The starting design was a 67-residue helical minibinder, modelled with its second and third helices lying against methenyltetrahydrofolate cyclohydrolase from Halobacteroidaceae.

Target sequence: MIEEEKIGKFLDDFASDKHTPGGGSAAALSGALGAASTCMVASLTVGKDDYADVKEKMEELIADTTELKDDYLELVDKDMEVFNDFMEALKLPKETEEEKEKRAEALKEASIEATEVPFAMAKKSLEVLKQALIAAKKGNIQAVSDAGVGAIEAWAALEAAELNVNINLASMNNEEYVAKKRQEMKELKEEAKELKEEVLEITNEKIG

Starting binder sequence: DDDDDDAQEEVEDLAERIAQRAEEGEMDEDEAEEALDELLEAIERNGANISQQMFQLAIMLANMVLQ

Nothing was measured in a lab: every structure was computed, and every outcome was judged from the predicted interface.

The binder's Leu36, Leu40, Ile50, Phe55, Ile59 and Ala62 covered a hydrophobic patch formed by the target's Phe83, Phe86, Met87 and Leu90. Beside it, binder Glu33 and Asp37 formed salt bridges with target Lys94. Each mutant was made from the running best, initially this design. Throughout, edited residues belong to the binder, and the residues they touch belong to the target.

The first mutant was Glu33→Ile/Phe55→Trp/Leu66→Ala. Glu33 had paired with Lys94 and Arg103, Phe55 had rested on Phe83 and Phe86, and Leu66 had lain against Ala104, Leu107 and Lys108. It came out behind in the prediction, with no reliable placement on the target. Lost charge pairing, a bulkier ring or reduced packing could each have contributed.

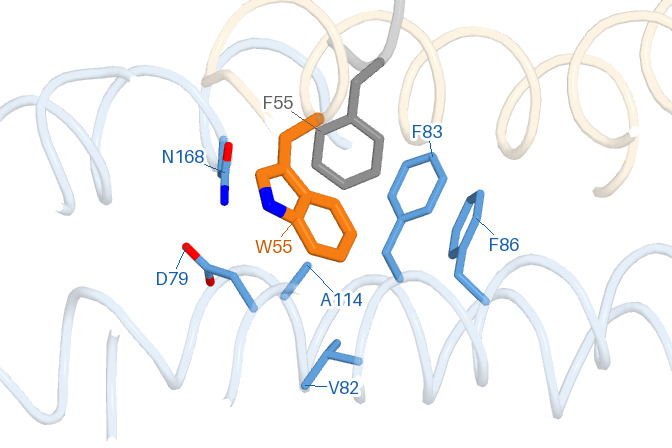
Phe55→Trp near target Phe83 and Phe86, with the old side chain gray, the new one orange and target residues blue. The close-ups each come from a single predicted structure, whose polar contacts are dashed; some don't hold up in repeat predictions, and the text doesn't count them.

Ile50→Val/Leu66→Ile shortened a loop residue that touched Phe83 and Met87, and reshaped the leucine beside Leu107. Predicted binding was about the same, so the start remained the running best. Val50 kept Phe83 but lost Met87, while Ile66 kept the leucine's partners, suggesting that these conservative hydrophobic swaps were tolerated.

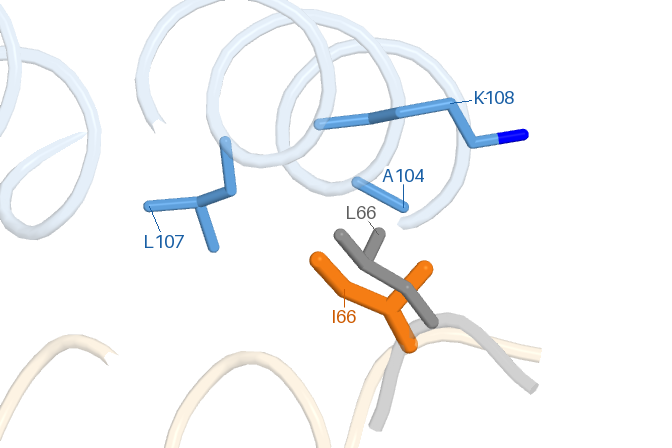
Leu66→Ile beside target Ala104, Leu107 and Lys108.

Leu36→Tyr/Ile50→Asn changed the same loop residue along with a leucine resting on Leu90. This was a poorer predicted binder, and its position was uncertain. Tyrosine may have been too large, or polar asparagine may have suited Phe83 and Met87 badly.

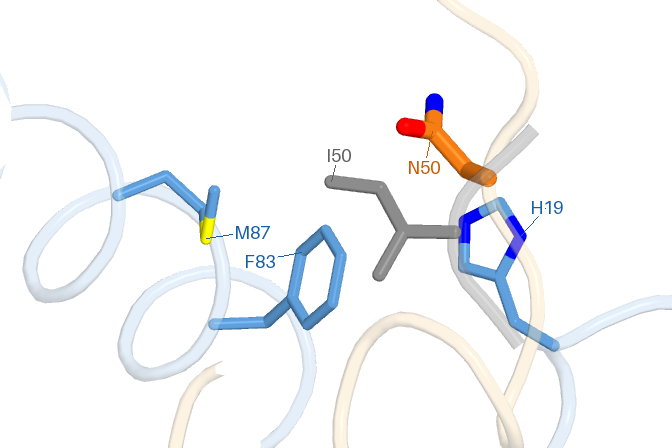
Ile50→Asn, overlaid on the earlier design's pose, near target His19, Phe83 and Met87.

In Leu36→Phe/Ala58→Glu/Leu66→Val, both leucines had been packed against the target, while Ala58 had only grazed Phe86 and Leu90. The mutant was expected to be a weaker binder. No dependable pose emerged, but a charge beside the hydrophobic patch could have been costly, as could reshaping either leucine.

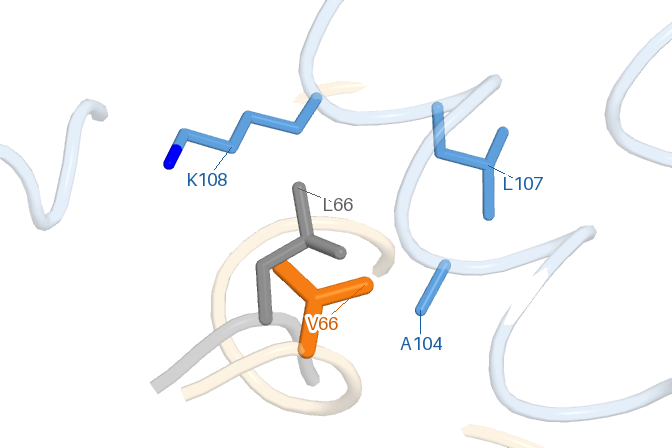
Leu66→Val with target Ala104, Leu107 and Lys108.

Glu33→Met/Leu36→Trp/Phe55→Tyr replaced the salt-bridging glutamate, the leucine on Leu90 and the ring on Phe83 and Phe86. The prediction put it behind the start and left its placement unresolved. Methionine cannot form salt bridges and tryptophan needs much more room than leucine, so either was a plausible liability.

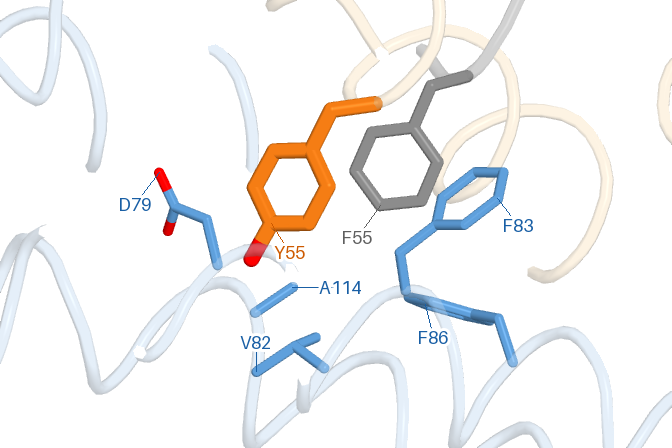
Phe55→Tyr near target Val82, Phe83 and Phe86.

Leu36→Trp/Gln67→Met altered the contact with Leu90 and the terminal glutamine, which lay against Asn173. A poorer predicted binder resulted, again without a trustworthy pose. Every mutant with an aromatic residue at binder position 36 had fallen behind, hinting at limited space, although none changed that position alone.

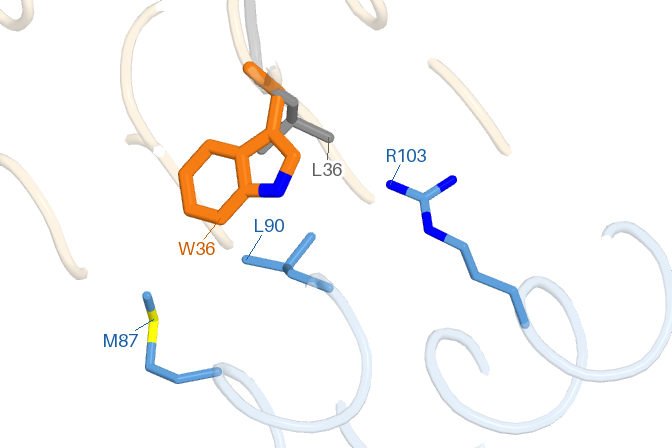
Leu36→Trp, overlaid on the earlier design's pose, among target Met87, Leu90 and Arg103.

Next came Glu33→Lys/Met60→Ile/Gln67→Tyr. Glu33 had paired with Lys94 and Arg103, Met60 had touched Ser171, and Gln67 had touched Asn173. This mutant came out behind in the prediction. Its contacts could not be read reliably, but a lysine facing positive target residues would probably be repelled.

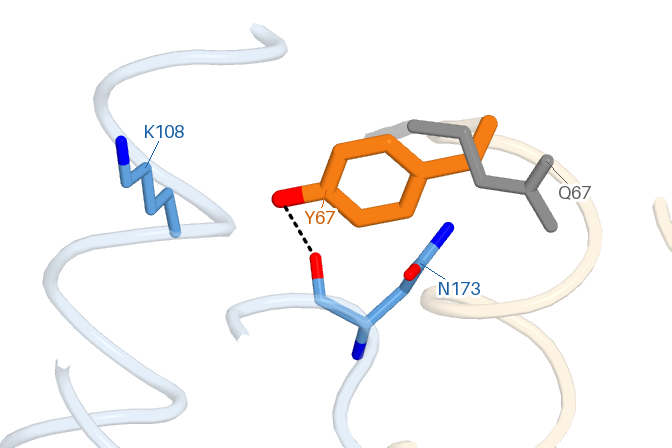
Gln67→Tyr near target Lys108 and Asn173.

Phe55→Tyr/Met60→Lys added a hydroxyl to the ring on Phe83 and Phe86 and replaced the methionine on Ser171. It was a better predicted binder and became the running best. Tyr55 kept both aromatic partners, while Lys60 only brushed Ser171. Elsewhere, binder Ile50 gained a backbone-to-backbone hydrogen bond with target His19, which may have outweighed binder Glu12 coming near the like-charged target Asp17. Neither edit could be credited alone, but tyrosine's earlier setback now seemed more likely due to its companions.

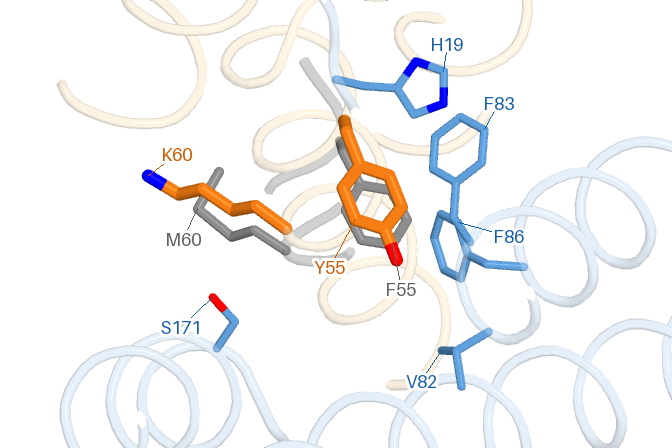
Phe55→Tyr/Met60→Lys with target His19, Phe83, Phe86 and Ser171.

Gln52→His/Leu66→Gln changed a glutamine that skimmed Asp17, His19 and Gly22, and the leucine on Ala104, Leu107 and Lys108. It was expected to bind more weakly than the running best, and could not be placed with confidence. Polar glutamine was probably a poor match for the leucine's site, where only the isoleucine mutant had held level.

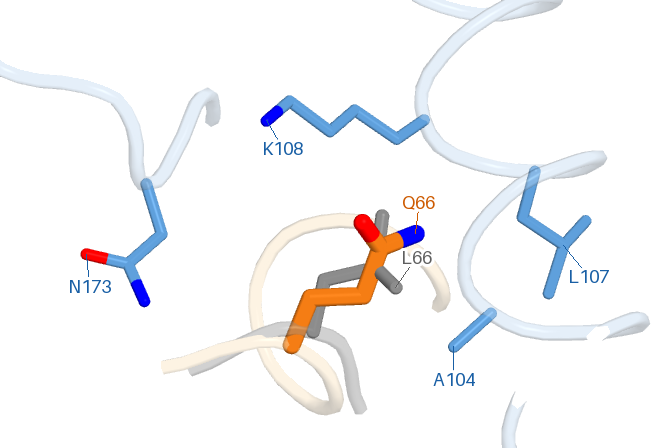
Leu66→Gln among target Ala104, Leu107, Lys108 and Asn173.

In Asn49→Thr/Ala58→Met/Ile59→Phe, Asn49 had lacked a steady partner, Ala58 had scarcely reached Phe86 and Leu90, and Ile59 had rested on Phe86. The mutant came out far ahead in the prediction, and all three edits were carried forward. Thr49 met Lys18, Met58 lay against Met87 and Leu90, and Phe59 kept Phe86 while reaching Ser111, Asn168, Ser171 and Met172. The larger hydrophobic side chains probably filled unused space, though each edit's share was unknown.

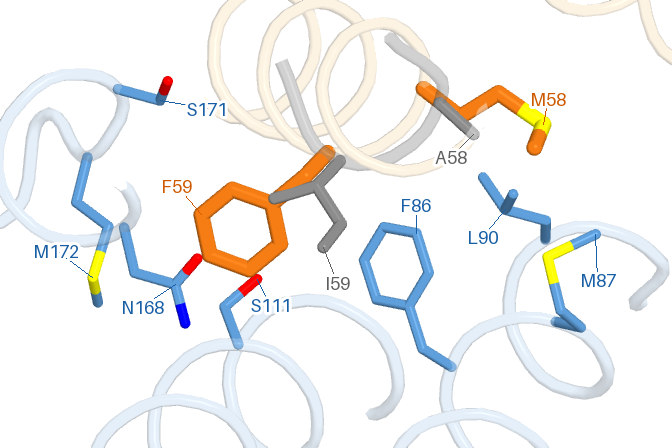
Ala58→Met/Ile59→Phe with target Phe86, Met87, Leu90, Ser111, Asn168 and Met172.

Gln52→Leu/Met58→Asp replaced a glutamine in slight contact with His19 and the new methionine on Met87 and Leu90. It was a poorer predicted binder and was dropped. Leu52 gained packing with His19, Thr20 and Pro21, and binder Tyr55 also reached Pro21, but Asp58 lost Met87 and binder Gln56 lost Ile167. As with glutamate earlier, an acid at position 58 may have paid heavily for shedding water beside a hydrophobic surface.

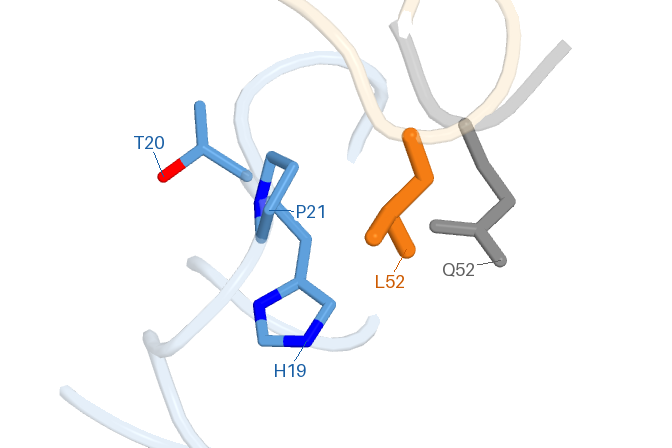
Gln52→Leu beside target His19, Thr20 and Pro21.

Gln8→Lys/Glu33→Asp changed a residue with no stable contact and shortened the acid paired with Lys94 and Arg103. The prediction was essentially unchanged, and the running best stayed. Lys8 found no partner, and binder Gln67 lost Asn173. Asp33 kept both salt bridges, suggesting that charge mattered more there than length.

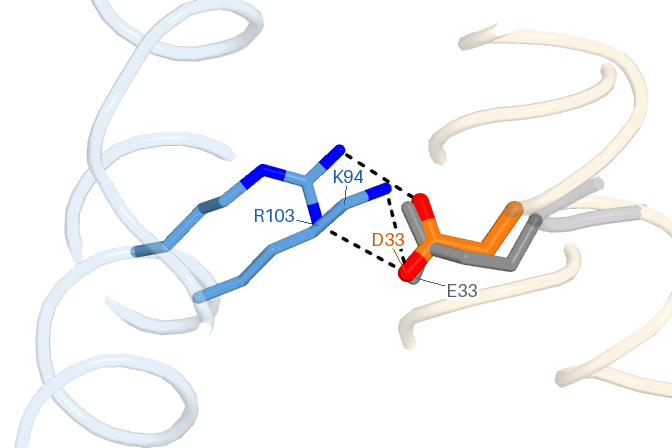
Glu33→Asp facing target Lys94 and Arg103.

Glu33→Asp/Ile50→Val/Asn63→Gln revisited that acid and the loop residue on Phe83 and Met87. Asn63 had touched Ser171 and Met172 and made hydrogen bonds with Ser111 and, through its own backbone, Asn173. Expected to be a stronger binder, this mutant became the running best. Asp33 kept its salt bridges, and Val50 held His19 and Phe83 but lost Met87. Gln63 kept the same partners, now bonding to the backbone of Asn173.

Binder Leu40 also gained Lys91, and the backbone of binder Leu66 bonded to Asn173, while some packing at binder positions 59, 62 and 67 was lost. Glutamine's longer reach may have helped, since the other two edits had appeared in neutral mutants, but no mutant isolated it.

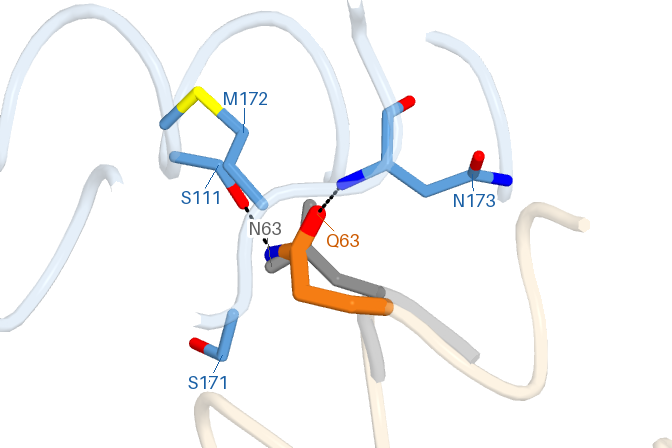
Asn63→Gln among target Ser111, Ser171, Met172 and Asn173.

In Asp3→Arg/Ser51→Thr/Gln56→Arg, Asp3 had made no lasting contact, Ser51 had grazed Asp17 and His19, and Gln56 had leaned on Ile167. The mutant came out level in the prediction and was not kept. Thr51 met Asp17, and Arg56 retained Ile167 while adding a hydrogen bond to Asn168. Target Ser171 regained binder Phe59 but lost binder Lys60, which had by then settled against it. The contacts did not explain the lack of gain.

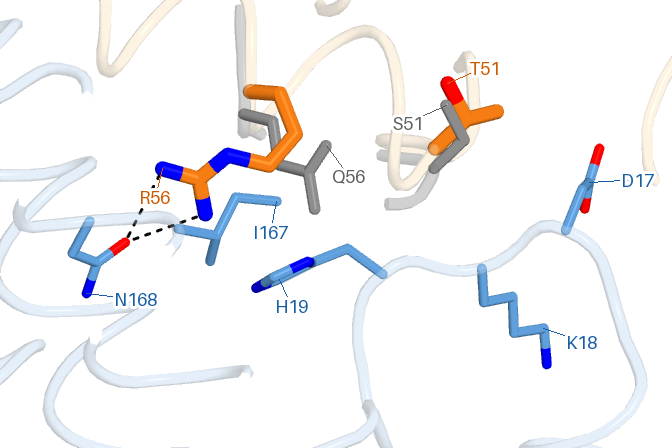
Ser51→Thr/Gln56→Arg with target Asp17, His19, Ile167 and Asn168.

Asn46→Tyr/Gln56→Arg combined the same edit beside Ile167 with one at a position lacking steady contacts. Predicted binding was again comparable, leaving the running best in place. Tyr46 did not engage the target, and Arg56 bonded to Asn168 while binder Lys60 lost Ser171, possibly an even trade.

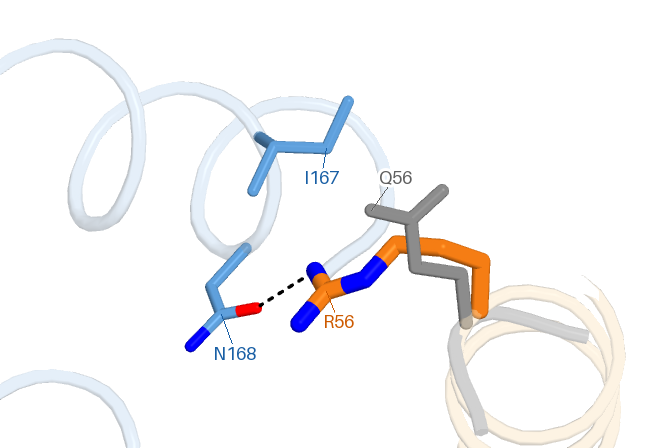
Gln56→Arg beside target Ile167 and Asn168.

Asp3→Glu/Asp4→Lys/Gln56→Arg changed two first-helix acids without stable partners, plus the glutamine on Ile167. It was neither a better nor a poorer predicted binder, and was set aside. Glu3 and Lys4 stayed unengaged, and the same exchange of contacts recurred, suggesting that an extra hydrogen bond need not improve an interface.

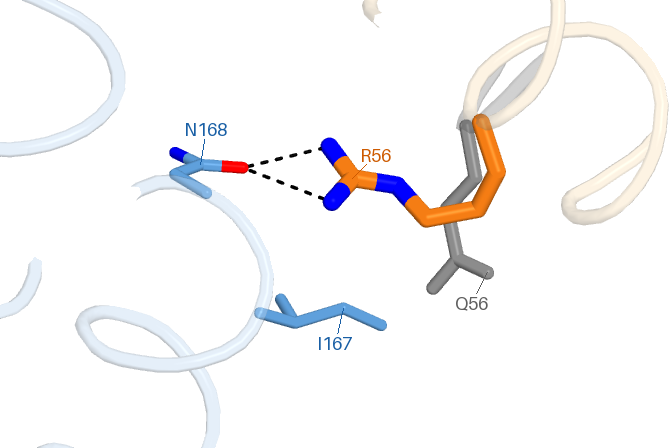
Gln56→Arg with target Ile167 and Asn168.

The overall best design carried Glu33→Asp/Asn49→Thr/Ile50→Val/Phe55→Tyr/Ala58→Met/Ile59→Phe/Met60→Lys/Asn63→Gln. It was a far better predicted binder than the start, with a confidently modelled interface.

Final binder sequence: DDDDDDAQEEVEDLAERIAQRAEEGEMDEDEADEALDELLEAIERNGATVSQQMYQLMFKLAQMVLQ

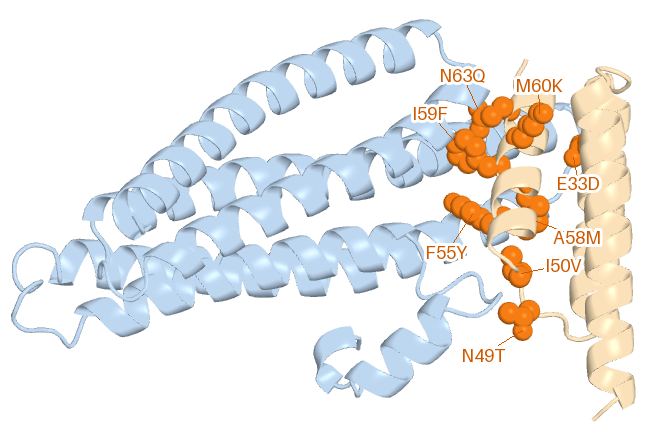
The whole final complex, with the target pale blue, the binder pale orange and side chains that differ from the start as orange spheres.

Against this target, the predictions favored thorough coverage of its Phe83, Phe86, Met87 and Leu90 patch. On the binder, that meant leucines at 36 and 40, valine or isoleucine at 50, tyrosine at 55, methionine at 58, phenylalanine at 59 and alanine at 62. Around this core, they favored acids at 33 and 37 facing target Lys94, a loop backbone bonded to target His19, glutamine at 63 linking target Ser111 and Asn173, and a leucine-sized hydrophobic residue at 66.

The features to avoid, all inferred from combined edits, were aromatics at binder position 36, acids at 58, loss of negative charge at 33, smaller or polar residues at 66, and possibly asparagine at 50 or tryptophan at 55. Arginine at 56 and edits at positions that stayed off the target offered no predicted advantage.